# A minibinder against the helices of FliE

A phenylalanine lay at the centre of the modelled binding site on FliE, a flagellar hook-basal body complex protein from Clostridium. Its aromatic ring was flanked by a largely nonpolar helical surface, against which the starting 63-residue minibinder laid its first two helices and the loop between them.

Target sequence: MKIDNFTPSEKIFEKRIAIEDENKDGFGQVFKSALQAVNDKQVYSDEMTNKLVLGEDVEIHEVMLAAEEASLALQTAVQVRNKLTEAIKELTNLQI

Starting binder: SSAALRREAERVSKRAIRVSFRDPNNPANERIAELIDEVLELLREGGDDDALRSAADQIEALI

Folding the sequences together gives this model.
Amino acid sequence: MKIDNFTPSEKIFEKRIAIEDENKDGFGQVFKSALQAVNDKQVYSDEMTNKLVLGEDVEIHEVMLAAEEASLALQTAVQVRNKLTEAIKELTNLQI
Amino acid sequence: SSAALRREAERVSKRAIRVSFRDPNNPANERIAELIDEVLELLREGGDDDALRSAADQIEALI
Repeated sequence: MKIDNFTPSEKIFEKRIAIEDENKDGFGQVFKSALQAVNDKQVYSDEMTNKLVLGEDVEIHEVMLAAEEASLALQTAVQVRNKLTEAIKELTNLQI
Repeated sequence: SSAALRREAERVSKRAIRVSFRDPNNPANERIAELIDEVLELLREGGDDDALRSAADQIEALI
């Protein structure tokens, strides 16, 4: 996507992903990154919850924030999963 | 022939994605991600049914 001569305010998303096809960072890399993010946030949320349960010095809002971040990471990962699933479906179900 | 193989590869890849998101800390997820990326490339290019079958079989063995 490179010809937007008359686009007010560039409302067109620059979704023009780096066009270098030599990147091996395709949907597989996005998939791995999403899984890692979920794992990291879940681990952190569990650690903060454990600290609270054990009476260690953490604030309630920090524990709640960690849980919210884990939930958001999961929601983002679901979006990634859906996009990967649609890409696979489009390639296997051509309508010609 | 090729259409059926492509649908099978799709089903295996979708199941693998679902399995991986249920167990994000699974060390096999890195290999699964590589194989799904290979499946997508093979589906996009077409014409290499042996490679596509092999990738799908490897995914299924990991899940």

All structures were computed, and each change in binding was a model's assessment of the predicted interface, not a measurement. Every round made an edit to the working design, the best variant up to that point.

## 1. Ala33→Tyr

Ala33, in the binder's second helix, sat against target Phe31, the central ring, and Lys32. With tyrosine there, the variant was a poorer predicted binder. It could not be placed reliably on the target, perhaps because a space suited to a methyl group had no room for a ring.

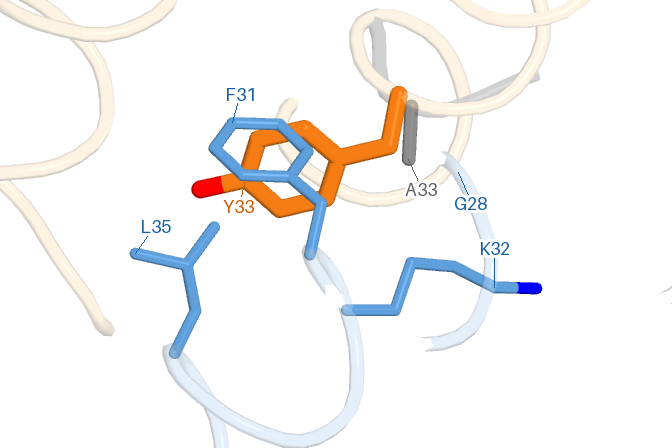
Ala33→Tyr laid onto the earlier pose, with the old side chain gray, the new one orange, and target Gly28, Phe31, Lys32 and Leu35 blue. Throughout, dashed lines are the polar contacts of just the one model drawn; some don't hold up in repeat predictions, and the text doesn't count them.

## 2. Glu10→Arg

In the binder's first helix, Glu10 touched target Ile88, Lys89 and Thr92 and formed a hydrogen bond with the threonine. Arginine gave a poorer predicted binder, with an uncertain pose. Reversing the charge may have cost that bond while bringing a positive group close to the target's lysine.

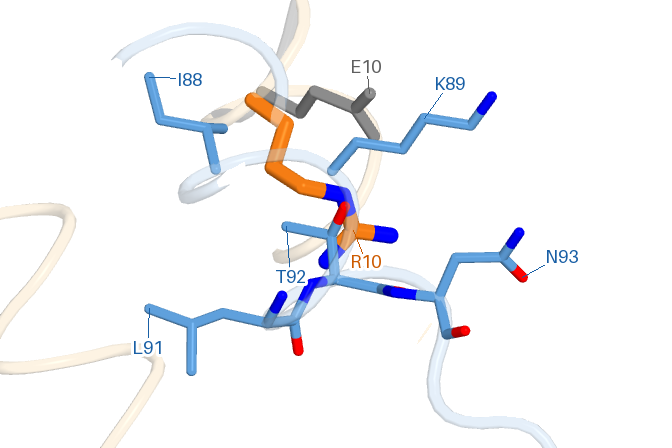
Glu10→Arg overlaid on the earlier pose, near target Ile88, Lys89 and Thr92.

## 3. Ser13→Ala

Binder Ser13, a turn farther along, only grazed target Ile88. Removing its hydroxyl produced a poorer predicted binder whose position on the target was unresolved. Alanine normally suits a helix, and so faint a contact did not explain the loss.

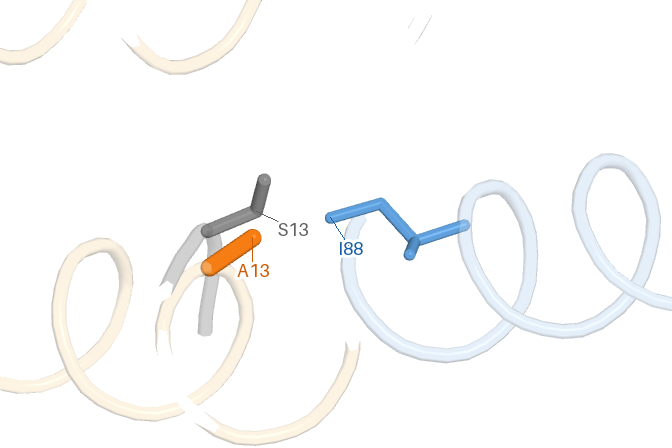
Ser13→Ala beside target Ile88.

## 4. Asn25→Leu

Leucine replaced Asn25, a residue of the binder's loop that scarcely reached target Asn39. The result was a poorer predicted binder, and no dependable complex emerged. Asparagine tolerates backbone angles that leucine disfavors, so the cost may have lain in the shape of the loop.

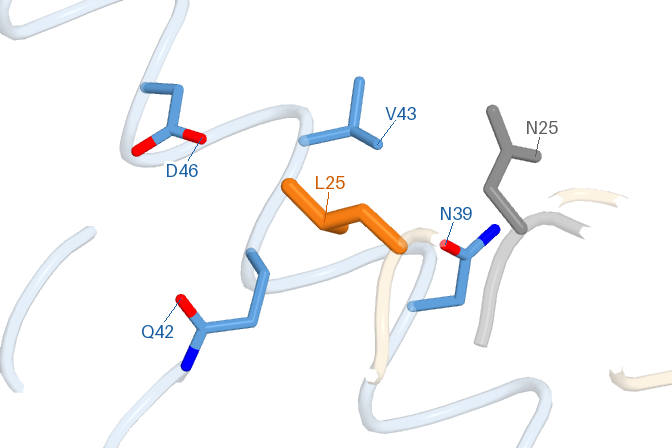
Asn25→Leu with target Asn39, Gln42, Val43 and Asp46.

## 5. Ile17→Ala

Ile17 projected from the binder's first helix among target Phe31, Arg81 and Leu84. Cutting it back to alanine left a poorer predicted binder. Its contacts could not be assigned with confidence, but losing the branched side chain probably opened a gap in the nonpolar centre of the interface.

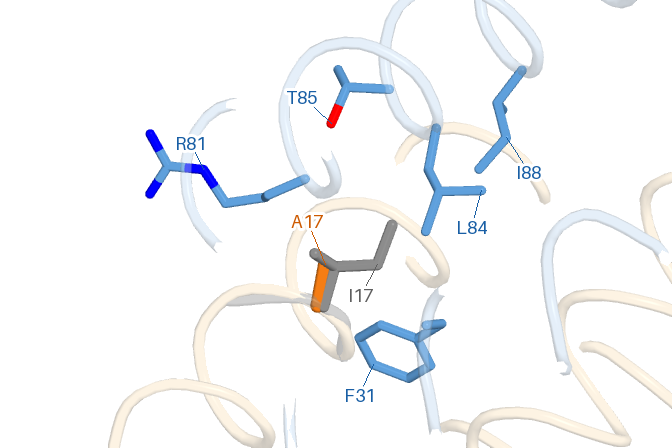
Ile17→Ala laid onto the earlier pose, among target Phe31, Arg81 and Leu84.

## 6. Leu43→Glu

Near the end of the binder's second helix, Leu43 rested on target Leu91 and Thr92. The glutamate variant was about as good a predicted binder as the working design and was not kept. It adopted a different pose, in which Glu43 formed a hydrogen bond with target Ser71. The tie therefore gave no evidence that the original patch could accept a charge.

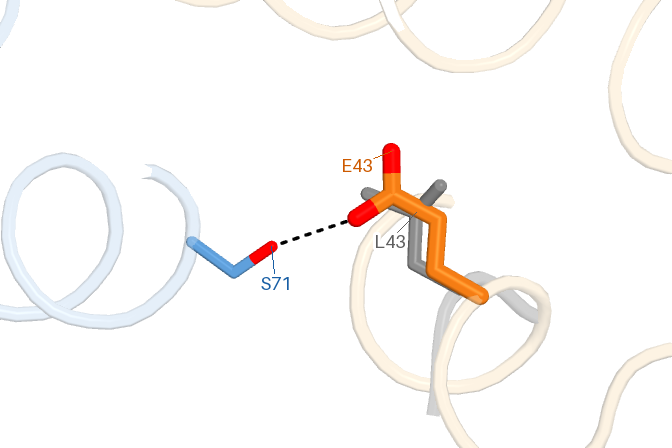
Leu43→Glu near target Ser71, with the old binder laid onto the new pose.

## 7. Glu10→Asp

This edit kept the charge of binder Glu10 but shortened the side chain that reached target Ile88, Lys89 and Thr92. It yielded a poorer predicted binder with no trustworthy placement. Taken with the arginine result, this suggested that both reach and charge mattered here in the starting design.

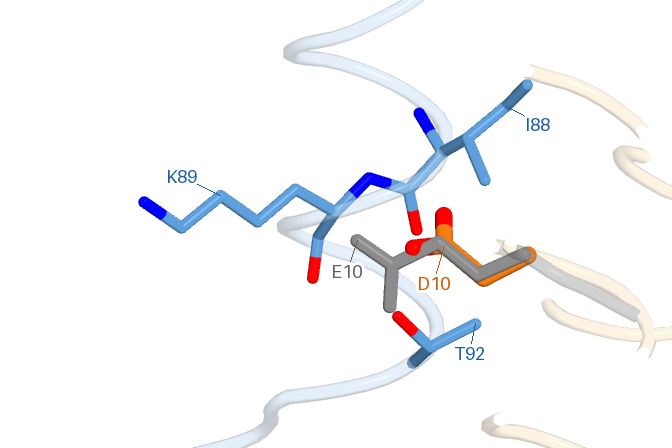
Glu10→Asp overlaid on the earlier pose, with target Ile88, Lys89 and Thr92.

## 8. Asn25→Asp

Binder Asn25, in marginal contact with target Asn39, was exchanged for its charged counterpart. Aspartate made the design a poorer predicted binder and left its pose in doubt. Since the two residues are similar in shape, the charge or a subtle shift in loop preference may have been responsible.

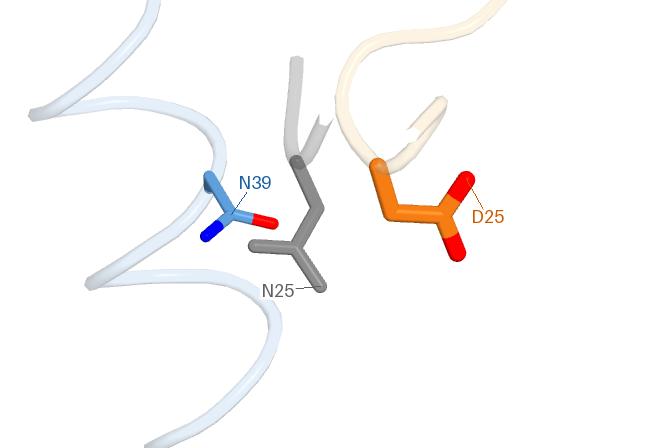
Asn25→Asp beside target Asn39.

## 9. Lys14→Ala

Lys14 of the binder's first helix leaned on target Thr85. The alanine variant was a poorer predicted binder, for which no clear arrangement was found. Lysine's methylene groups can cover a neighboring surface, and alanine was probably too short to do so. The starting sequence remained the working design.

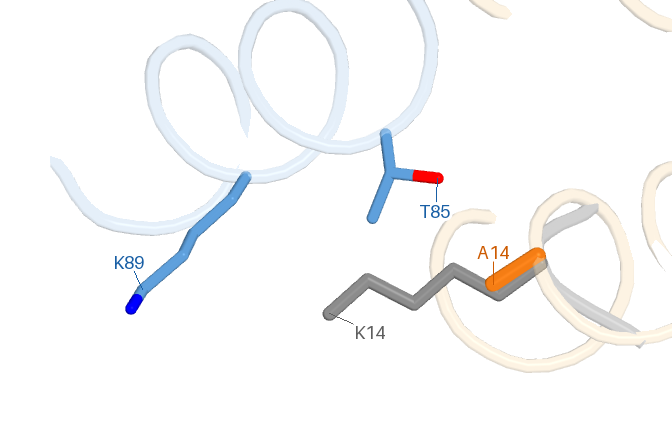
Lys14→Ala laid onto the earlier pose, near target Thr85 and Lys89.

## 10. Ile36→Leu

Ile36, in the binder's second helix, touched target Phe31. Its isomer leucine gave a better predicted binder, which became the working design.

Leu36 reached target Phe27 as well as Phe31. Moving the branch away from the backbone plausibly improved the fit against these rings, and leucine also favors helices. Elsewhere, binder Ser13 settled against target Ile88 and binder Ala33 against target Gly28. Binder Glu10 lost its hydrogen bond to target Thr92, while binder Asp37 and Leu43 drew away from target Gly28 and Thr92, respectively.

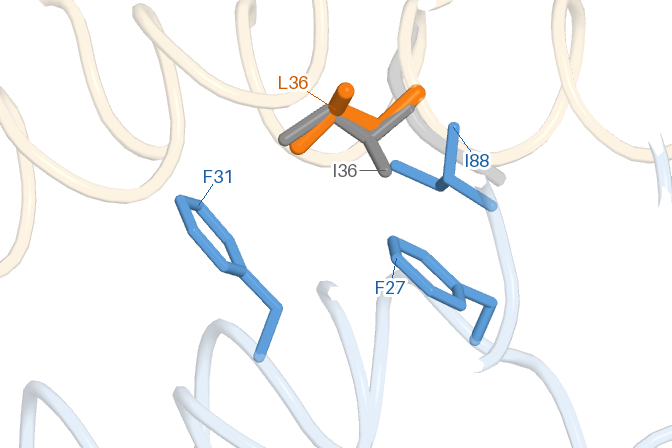
Ile36→Leu with target Phe27, Phe31 and Ile88.

## 11. Phe21→Met

At the end of the binder's first helix, Phe21 met target Phe31, Ala34, Leu35, Ala77 and Arg81. With methionine in its place, the design was a far better predicted binder, and the edit was carried forward.

Met21 lay against target Phe31, Val78 and Arg81. A flexible nonpolar chain may have fitted between the target's helices more easily than a rigid ring, letting the whole binder adjust. Binder Arg6, Asn25 and Glu30 gained contact with target Thr92, Asn39 and Lys32, respectively. Meanwhile binder Asn29 left target Leu35, and binder Ile32 and Ala33 left target Phe31.

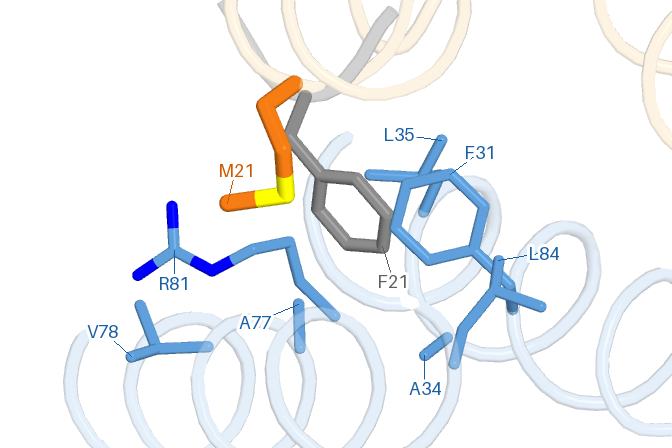
Phe21→Met among target Phe31, Ala34, Leu35, Ala77, Val78 and Arg81.

## 12. Arg44→Leu

Arg44, in the binder's second helix, lay against target Leu91. Leucine made it neither a better nor a poorer predicted binder, so arginine stayed. Leu44 touched the same residue, suggesting that arginine's hydrocarbon stem already supplied what this contact needed.

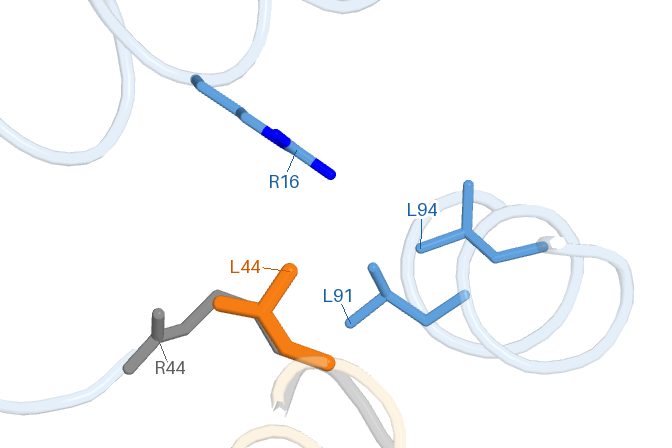
Arg44→Leu near target Arg16, Leu91 and Leu94.

## 13. Asn25→Gly

Binder Asn25 by now rested on target Asn39, and this edit removed its side chain altogether. A better predicted binder resulted and took over as the working design.

Gly25 hardly touched target Asn39, but its binder neighbor Pro24 gained that contact. Glycine readily adopts turn conformations that are accessible to asparagine, somewhat less so to aspartate and difficult for leucine. A backbone preference would thus fit all the variants here, although the earlier two were made in the starting design.

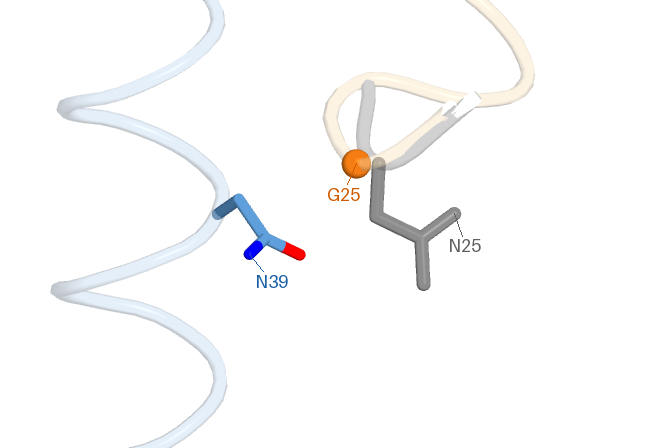
Asn25→Gly beside target Asn39.

## 14. Asp37→Leu

In the working design, Asp37 of the binder's second helix touched target Gly26 and Gly28 and formed hydrogen bonds with the backbone of Phe27, Gly28 and Gln29. The leucine variant was a far poorer predicted binder.

Leu37 instead met target Lys24 and Asp25, and binder Leu40 lost target Phe27. New contacts from binder Ser13, Asn29 and Leu36 to target Ile88, Leu35 and Phe31, respectively, did not compensate. The carboxylate had probably capped the exposed amide groups at the start of the target helix, which a hydrocarbon cannot do.

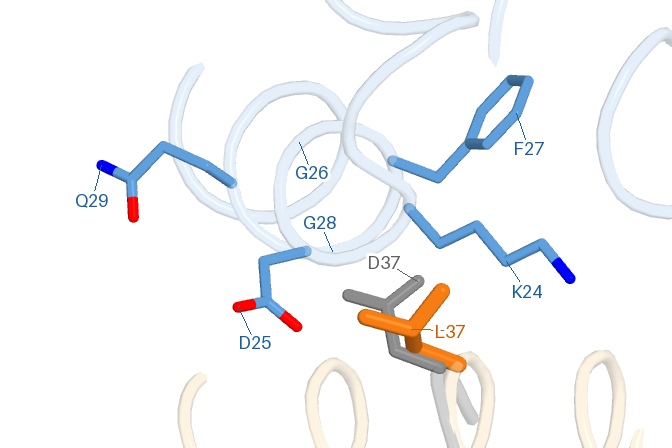
Asp37→Leu with the target stretch from Lys24 to Gln29.

## 15. Pro24→Met

Pro24, in the binder's loop, lay against target Leu35, Val38 and Asn39. Methionine gave a comparable predicted binder and was not adopted. Met24 kept the contacts with target Leu35 and Val38 but lost Asn39, so either nonpolar side chain appeared able to cover this patch.

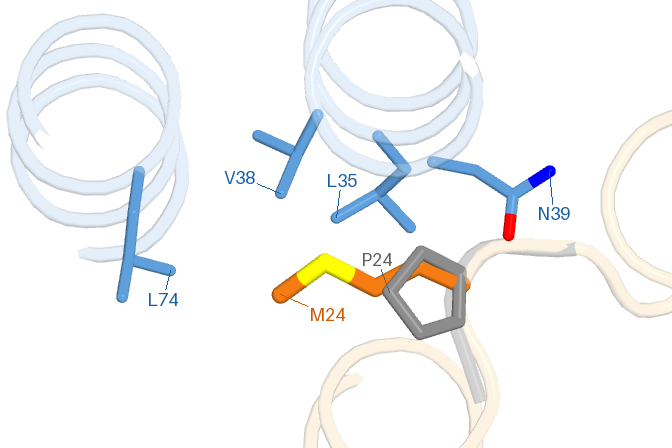
Pro24→Met near target Leu35, Val38, Asn39 and Leu74.

## 16. Leu40→Ile

From the binder's second helix, Leu40 reached target Phe27, Leu84, Ala87, Ile88 and Leu91. As a predicted binder, the isoleucine variant was essentially unchanged, and leucine was retained. Ile40 touched only target Ile88 and Leu91, while binder Arg6 traded its contact with target Gln95 for a hydrogen bond to the backbone of Leu94. That bond may have offset the reduced packing.

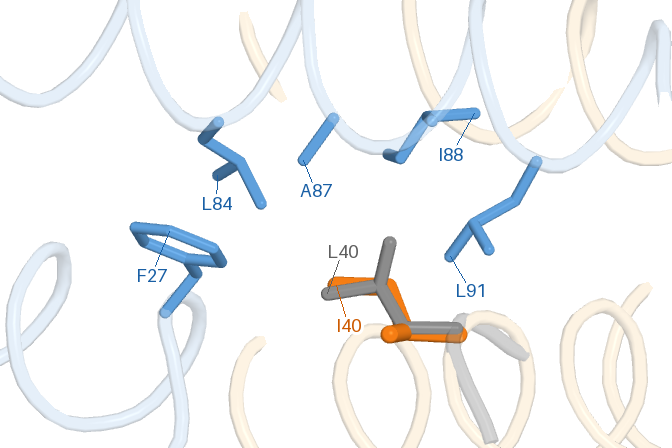
Leu40→Ile among target Phe27, Leu84, Ala87, Ile88 and Leu91.

## What the predictions favored

The best design combined Ile36→Leu, Phe21→Met and Asn25→Gly. It was a far better predicted binder than the start, and its interface was modelled with confidence.

Final binder: SSAALRREAERVSKRAIRVSMRDPGNPANERIAELLDEVLELLREGGDDDALRSAADQIEALI

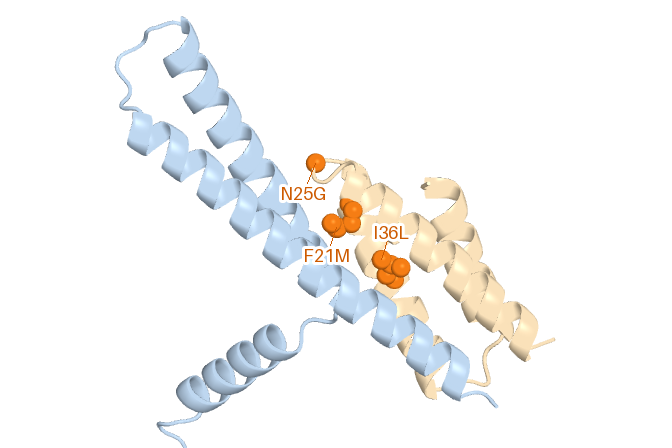
The whole final complex, with the target pale blue, the binder pale orange and the side chains that differ from the start as orange spheres.

The predictions favored an aliphatic core over the target's nonpolar surface. Binder Ile17 and a flexible Met21 covered target Phe31 and Arg81, while binder Leu40 spanned target Phe27 and the helix from Leu84 to Leu91. Leucine was preferred to isoleucine at binder position 36, although it was no longer among the main contacts in the final complex.

Around this core, the models favored binder Asp37 against the backbone at the start of the target's Phe31 helix, the long side chains of binder Glu10 and Lys14 along the other target helix, and glycine at loop position 25. Binder Arg6, never edited, formed hydrogen bonds with the backbone of target Leu91 and Thr92. Binder positions 24, 40 and 44 each tolerated a nonpolar substitute without gain.

The binder edit most clearly to avoid was a nonpolar replacement for Asp37. In the starting design, the predictions also disfavored a bulky ring at 33, a shorter or positive side chain at 10, alanine at 13, 14 or 17, and leucine or aspartate at 25.